Engineer: The target is a phage portal protein from Clostridiaceae, possibly one domain of it: MKLIEEQYLPEQKEIVISNRFVGENGQPISWKIKALKEKEHQKIKKREGEDIEKYWGRFCANCVVLPNLNDEELLKSYGCHSADEVLKEMLTMGEYMILLKTVREQNCFEERKQNIKYDIKKP

The starting design is an 87-residue minibinder: SREELRRAAERYFDENGISEEKRRLMMKFYDFMEDNGGLSDSDLEGFLIFLDEVAEVLAKKSPETVYDIFAGGNKREFFEIMEEAAQ

Computed backbone of the complex, before any changes:
């Protein structure tokens, strides 16, 4: 018998980003937001570090556990090829700001404002 | 209504521990946005979060400039002002 050892599961934040997205029960859908591991963050920084809009778009998109922003039907419905493009098409600026705040909090950027400044300004 | 919008802003300020000086500054920009087209319900909290993030530079910016950045949909300018405020 294989035993799965679960010492600790990363905490995920559930938040309603917008009341516009409702589920079958008529209630707004909660989004699930996770923190990125340092390795995942470094991949985004290496690839998108000179394009601040792409950097944060990709960062936010990789933190969204639900909804699945890489779902093929979702991508087709918005005419997009990537999860960060879907976020741009789905969300108003205000909704995007709520997501960005949640993502930054989940990754402890409130305690790491200096790190955010460094990451944003990286040439 | 404008009264409801103001109560929402006060709830944000209380929940996030915003100083009285910062509240007065943020309200200058919040009131300008409301006077110049209003905000959808989905954008009200987001705009307050944005003002909070860029508060360090609001005293140097006109309300029109900040409104144009938020409402214009050009995310490059949006992130540039956030970067400026973080310095």
């Amino acid at each position: 018998m294989k035993l799965i050892e679960e010492q600790y599961l990363p905490e995920q934040k559930e938040i309603v980003i917008s009341n516009r997205f409702v589920g079958e029960n008529g209630q707004p859908i909660s989004w699930k937001i996770k923190a990125l591991k340092e390795k995942e963050h470094q991949k985004i920084k290496k690839r998108e570090g000179e394009d601040i809009e792409k950097y944060w778009g990709r960062f936010c998109a990789n933190c969204v556990v639900l909804p699945n922003l890489n779902d093929e039907e979702l991508l087709k419905s918005y005419g997009c090829h990537s999860a960060d493009e879907v976020l741009k098409e789905m969300l108003t600026m205000g909704e995007y700001m709520i997501l960005l705040k949640t993502v930054r909090e989940q990754n402890c950027f409130e305690e790491r404002k200096q790190n955010i400044k460094y990451d944003i300004k990286k040439p | 209504s404008r009264e409801e919008l103001r109560r929402a802003a006060e709830r944000y300020f209380d929940e996030n521990g915003i100083s009285e000086e910062k509240r007065r500054l943020m309200m200058k920009f919040y009131d300008f946005m409301e006077d110049n087209g209003g905000l959808s319900d989905s954008d009200l909290e987001g705009f307050l979060i944005f003002l909070d993030e860029v508060a360090e530079v609001l005293a140097k910016k006109s309300p029109e400039t900040v409104y144009d950045i938020f409402a214009g949909g050009n995310k490059r300018e949006f992130f540039e002002i956030m970067e400026e405020a973080a310095q």

Where does it sit?

Analyst: Binder helices 3 to 5 cover a largely hydrophobic, helical patch: target I52, W56, M93, G94, Y96, M97, I98 and L100, with charged residues around it. Every structure here is a model, and every binding outcome a prediction drawn from such models.

Engineer: The starting design is our template. The first mutant has S42->V, D43->N and F78->M. On helix 3, S42 grazes the target and D43 hydrogen-bonds to target T92 and the G94 backbone; F78, on helix 5, meets M93 and M97. Better or worse?

Analyst: Far worse, by prediction. No reliable pose emerges, so contacts cannot explain it.

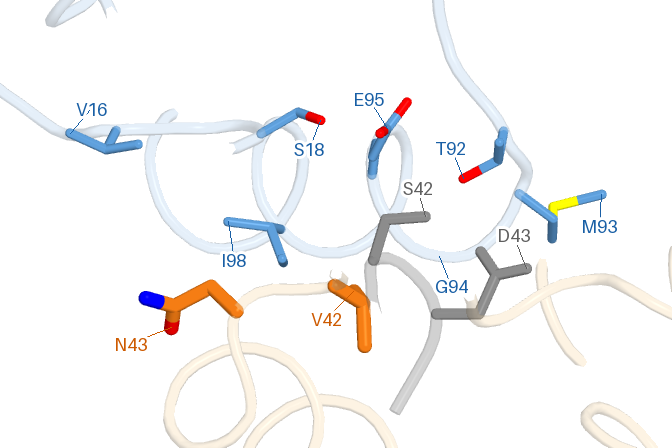
D43->N and S42->V on the template's pose near target T92, G94 and E95, with old side chains gray, new ones orange and target residues blue. The close-ups each come from a single predicted structure, whose polar contacts are dashed; the text goes by what most predictions agree on, which may be fewer bonds.

Engineer: D43->R, F70->E and E83->M: good idea or bad? D43 holds those hydrogen bonds, F70 on helix 4 covers target M93 and G94, and E83 on helix 5 touches I52.

Analyst: Bad; predicted binding collapses, with no trustworthy pose. Arginine cannot accept aspartate's hydrogen bonds, and glutamate puts charge against a nonpolar surface, so either may contribute.

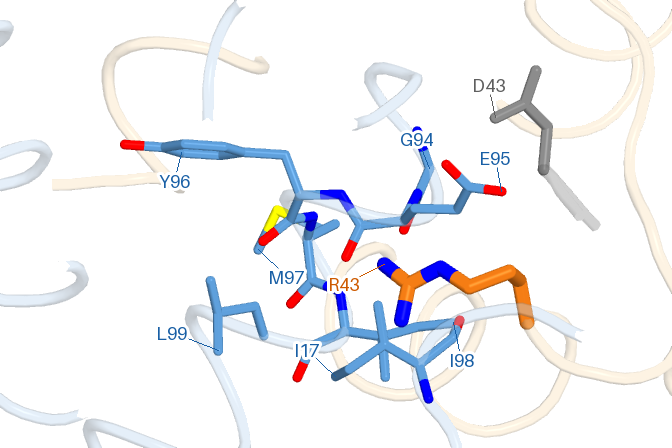
D43->R on the template's pose, near target G94, E95 and I98.

Engineer: Is D43->N with E45->M and F70->W deleterious? D43 bonds to target T92, E45 on helix 3 leans on I98, and F70 covers M93.

Analyst: Yes, severely, in the prediction. The pose is uncertain; tryptophan may be too bulky over target G94.

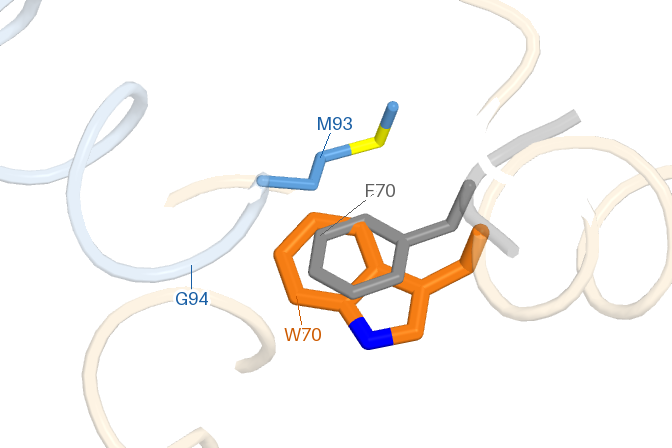
F70->W beside target M93 and G94.

Engineer: Tell me how Y12->L, F78->R and E83->Y fare. Y12, on helix 1, skims target K101; F78 meets M93 and M97, and E83 touches I52.

Analyst: Far worse, and the model cannot place the binder convincingly. Burying arginine between methionines is plausibly costly.

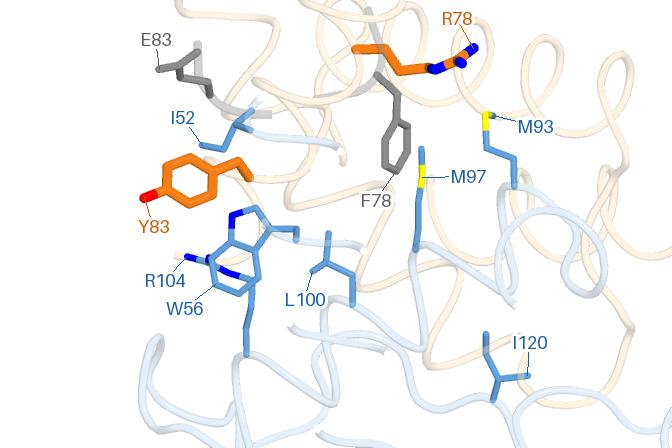
F78->R and E83->Y near target I52, M93 and M97.

Engineer: Are I49->N, E53->R and F78->M a good idea? On helix 3, I49 contacts target M97, I98 and K101, and binder E53 touches M97 and salt-bridges R104. F78 meets both methionines.

Analyst: No; predicted affinity drops and the pose changes. N49 has no lasting contact, M78 keeps only target M93, and R53 lies against R104. Lost hydrophobic contact and charge repulsion probably both matter.

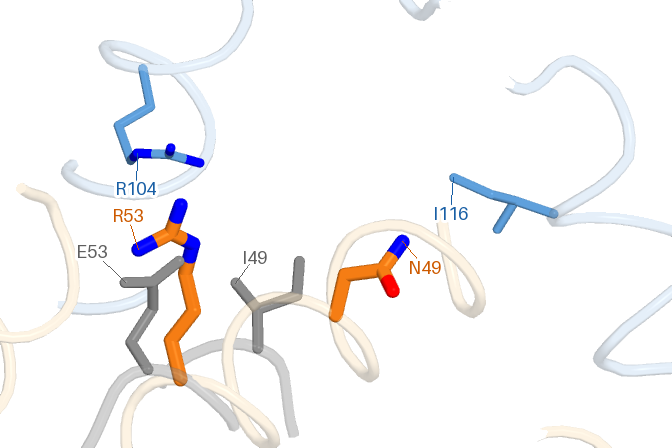
E53->R and I49->N near target R104 and I116, with the old binder laid onto the new pose.

Engineer: Do Y30->F, K75->L and F78->M hurt? Y30, on helix 2, is off the interface. K75, on helix 5, lies against target E53, M93 and Y96, and F78 against M93 and M97.

Analyst: No, they are predicted to help, and this mutant becomes the template. L75 keeps its neighbors and adds target K88, M78 keeps both methionines, and F30 stays clear. Binder R76 gains a salt bridge to target E53. Leucine may supply lysine's hydrocarbon contact without its charge, though no mutation is tested alone.

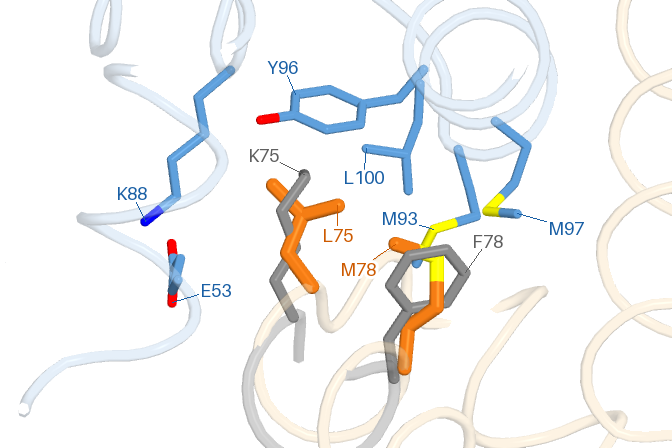
K75->L and F78->M among target E53, K88, M93, Y96 and M97.

Engineer: Better or worse with N16->V, E45->R and F50->L? N16, on helix 1, now only brushes target K101; E45 touches I98, and F50 on helix 3 touches M97.

Analyst: Predicted to be far worse. The pose shifts, V16 and R45 make no steady contact, and binder E53 loses its bridge to target R104. L50 still reaches M97, but binder M82 does not. Arginine near target K101 may be unfavorable.

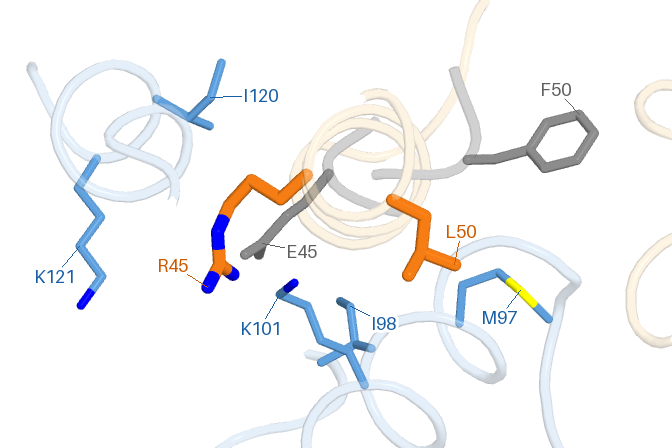
E45->R and F50->L near target M97, I98 and K101.

Engineer: E3->R, D43->F and G46->A: good or bad? E3, on helix 1, has no stable contact. D43 bonds to target T92 and G94, and G46 on helix 3 grazes G94, M97 and I98.

Analyst: Bad; expected binding falls steeply, without a credible pose. Phenylalanine cannot make those bonds, and alanine may crowd a close approach.

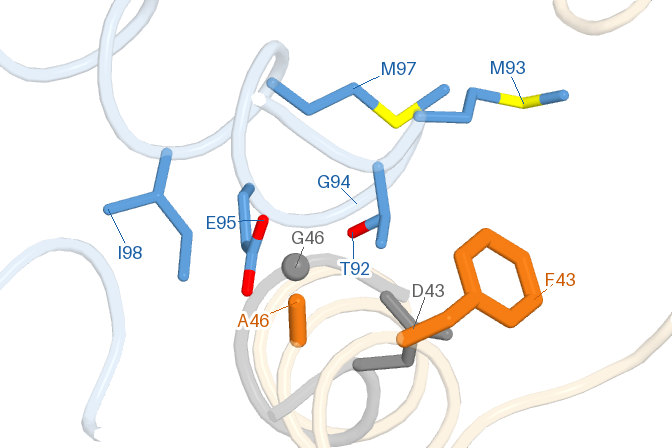
D43->F and G46->A near target T92, G94, M97 and I98.

Engineer: Are F70->V, N74->Q and L75->W harmful? F70 covers target M93 and G94, N74 in a loop skims M93, and L75 meets E53, K88, M93 and Y96.

Analyst: Yes, predicted binding weakens. W75 keeps those neighbors, but V70 hardly reaches target M93 and Q74 loses touch. Binder D43 loses its G94 bond and F79 its L100 contact. Valine is probably too short to replace the ring.

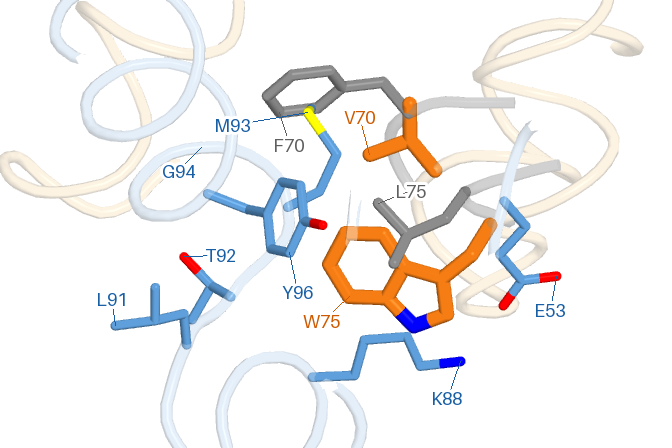
L75->W and F70->V near target E53, M93, G94 and Y96.

Engineer: How do I18->A, K28->A and Q87->A compare? They sit in a loop, helix 2 and the tail, none steadily touching the target.

Analyst: Far worse in the model, with no dependable pose. The contacts don't explain it; the binder's own fold might suffer.

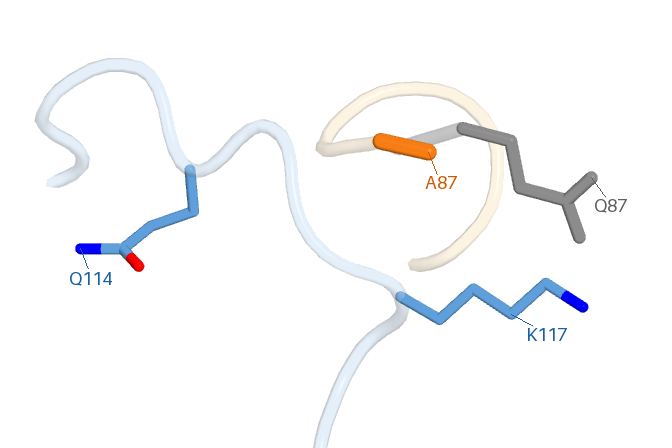
Q87->A near target Q114 and K117.

Engineer: Is S42->V with V54->N and F79->L a good idea? S42 grazes target G94 and E95, and V54 on helix 3 is off the interface. F79, on helix 5, contacts target I52, E53, W56, Y96 and L100.

Analyst: Yes; predicted affinity rises, making this the template. V42 rests against target R20 and E95, L79 keeps all but Y96, and N54 stays clear. Binder E80 gains target I52 and M82 gains R104, while I49 loses I98 and binder E53 its R104 bridge. The smaller leucine may let helix 5 settle closer, but the credit can't be divided.

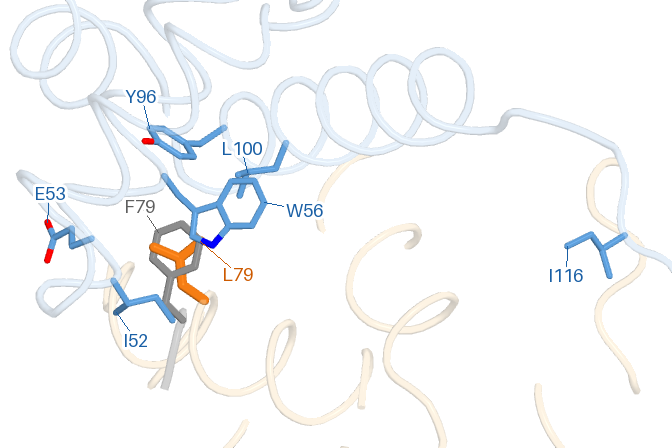
F79->L among target I52, E53, W56, Y96 and L100.

Engineer: Are D43->E, I49->F and G73->A deleterious? D43 bonds to target T92 and G94, I49 touches M97 and K101, and G73 in a loop brushes M93.

Analyst: Yes, as modeled. F49 keeps its partners and A73 meets target M93, but E43 touches T92 without either hydrogen bond, and binder L79 loses L100. Glutamate probably overshoots, suggesting that length matters here.

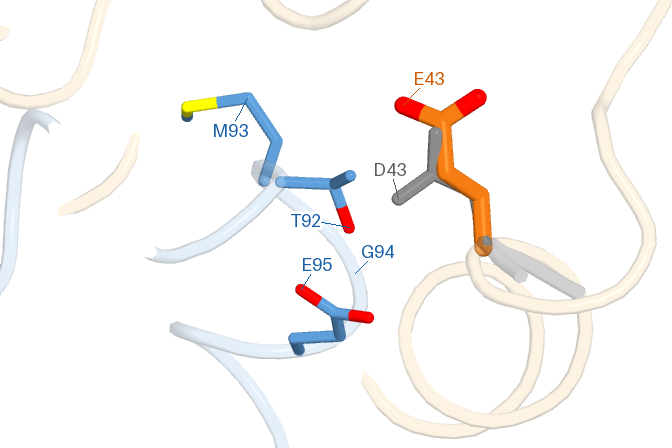
D43->E beside target T92 and G94.

Engineer: Better or worse with D43->S, G73->A and L79->E? D43 has its hydrogen bonds, G73 skims target M93, and L79 nestles among target I52, E53, W56 and L100.

Analyst: Far worse, by prediction, with the pose unresolved. Serine may fall short, and glutamate brings an acid into a hydrophobic pocket beside target E53.

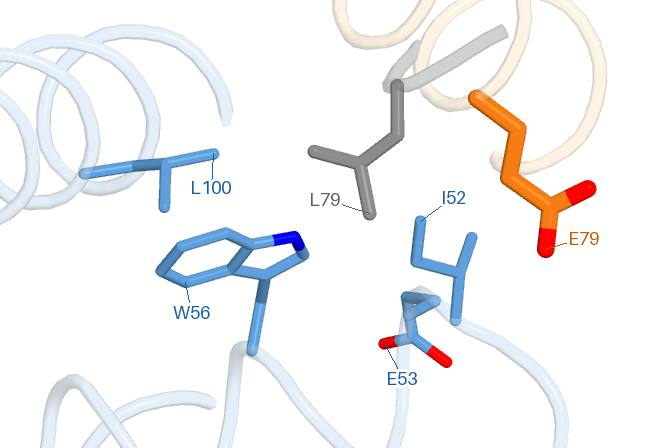
L79->E among target I52, E53, W56 and L100.

Engineer: D43->E, F70->L and L79->F: good or bad? D43 and F70 both meet target G94, and L79 fills that pocket.

Analyst: Bad; computed binding drops sharply and the pose shifts. F79 regains target Y96, but E43 loses the hydrogen bonds and L70 keeps only M93. Binder V42 loses R20, and I49 loses M97. Earlier templates carry F79, so I suspect the mutations around G94.

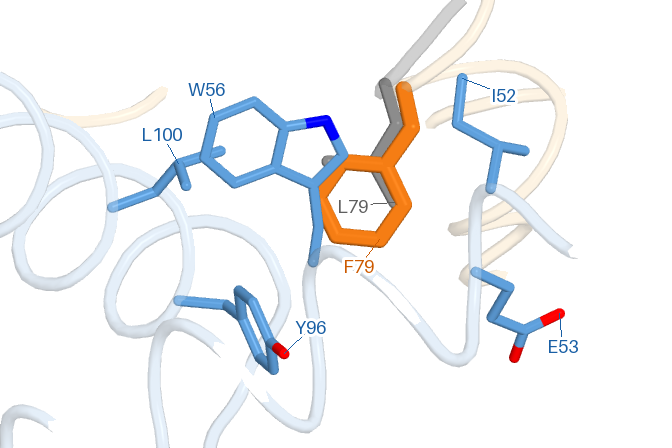
L79->F among target I52, W56, Y96 and L100.

Engineer: Do D43->M, F70->E and L75->I do harm? D43 bonds to target T92 and G94, F70 covers M93 and G94, and L75 meets target E53, M93 and Y96.

Analyst: Yes, the predicted harm is large, and no convincing pose appears. Removing hydrogen-bond acceptors while adding charge over target M93 is a likely cause.

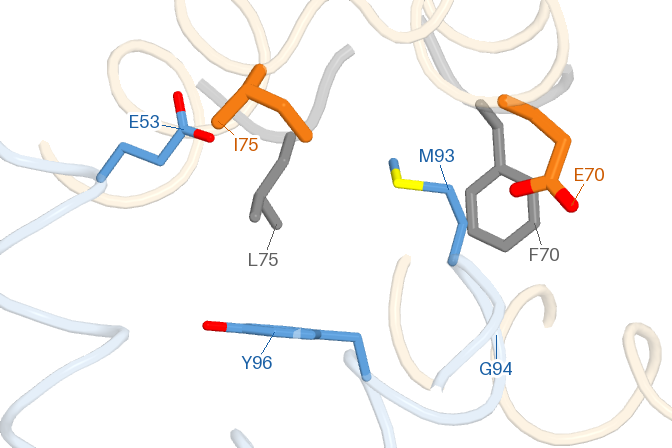
L75->I and F70->E on the template's pose, near target E53, M93, G94 and Y96.

Engineer: Tell me about I49->L, M78->W and L79->W. I49 touches target M97 and K101, M78 meets M93 and M97, and L79 occupies the W56 pocket.

Analyst: Predicted binding is far worse. L49 keeps its partners, W78 adds target Y96 and L100, and W79 trades I52 for Y96. Binder E53 gains M97, but F70 loses G94, E80 loses I52 and M82 loses L100. Two tryptophans may wedge the surfaces apart.

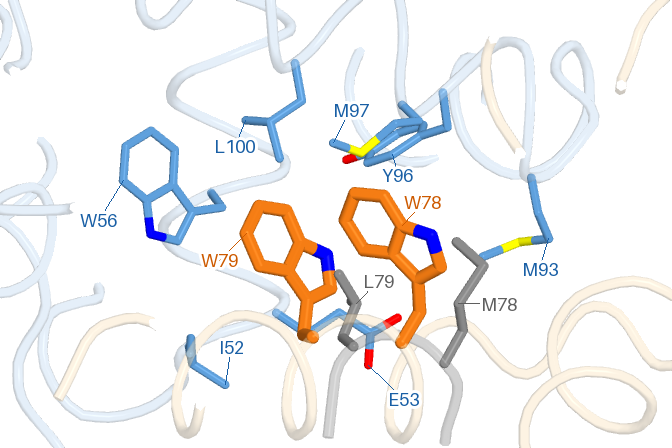
L79->W and M78->W near target I52, W56, Y96, M97 and L100.

Engineer: Good idea or bad: L75->Q, R76->W and L79->R? The leucines flank target E53, and R76 on helix 5 salt-bridges target D51 and E53.

Analyst: Bad; expected affinity plunges, leaving no reliable pose. Losing the bridges and making two hydrophobic contacts polar could each contribute.

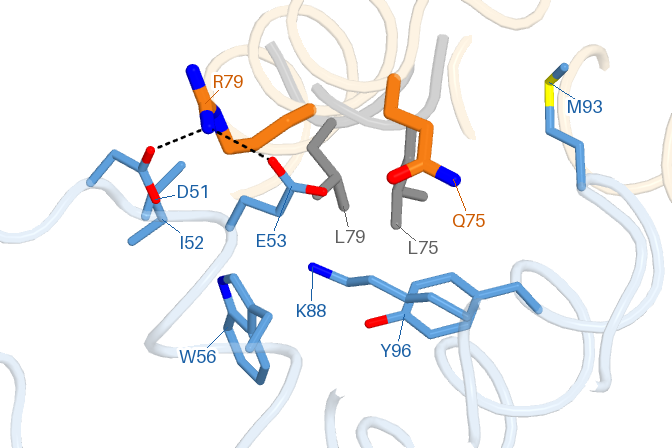
L79->R and L75->Q near target I52, E53, W56 and Y96.

Engineer: Is D43->N with S62->P and T65->V deleterious? D43 bonds to target T92 and G94; S62 in a loop and T65 on helix 4 lack steady contacts.

Analyst: No, it is predicted to be neutral, so the template stays. N43 keeps both bonds, and P62 and V65 remain clear. Binder E53 gains a bridge to target K101, and the A86 backbone bonds to K113. Position 43 seems to need shape and an acceptor more than charge, so D43->N alone may not explain the earlier losses.

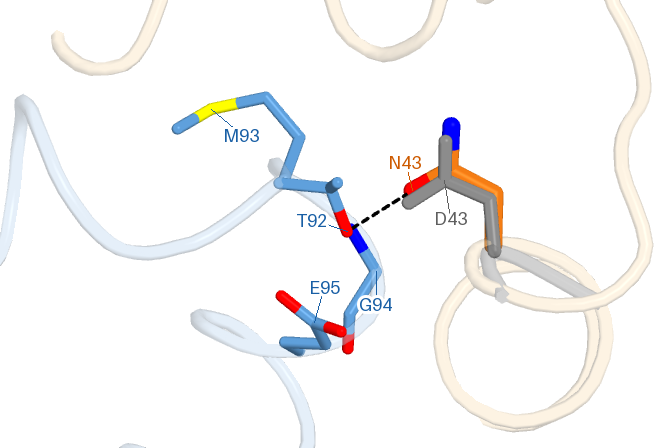
D43->N beside target T92 and G94.

Engineer: Which design is best overall?

Analyst: The template carrying Y30->F, S42->V, V54->N, K75->L, F78->M and F79->L. It is predicted to bind far better than the start, with a confidently modeled interface: SREELRRAAERYFDENGISEEKRRLMMKFFDFMEDNGGLSDVDLEGFLIFLDENAEVLAKKSPETVYDIFAGGNLREMLEIMEEAAQ

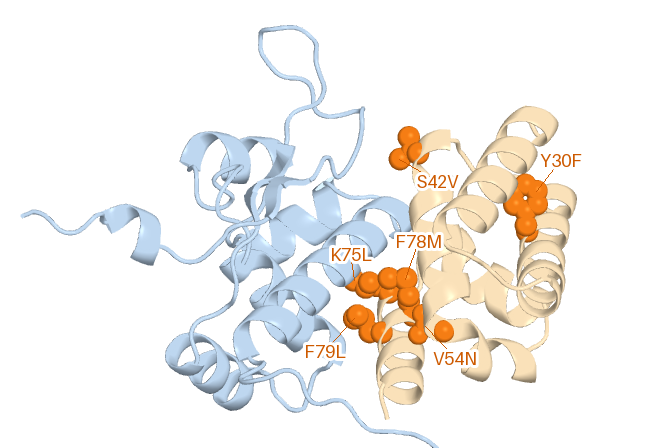
The final complex, with the target pale blue, the binder pale orange and side chains that differ from the start as orange spheres.

Engineer: What does this target want from a binder?

Analyst: The predictions favor medium-sized hydrophobic side chains along helix 5: L75, M78, L79 and M82, against target I52, W56, M93, Y96, M97 and L100. Binder I49 and F50 also cover M97, and F70 covers M93 and G94; every mutant replacing F70 fares worse. At the edges, they favor aspartate or asparagine at 43 for target T92 and the G94 backbone, V42 against R20 and E95, and R76 opposite target D51 and E53.

They disfavor charge at 70, 78 or 79, paired tryptophans at 78 and 79, arginine facing target R104, and a longer or nonpolar residue at 43. Since the mutations come in groups, each preference remains an inference.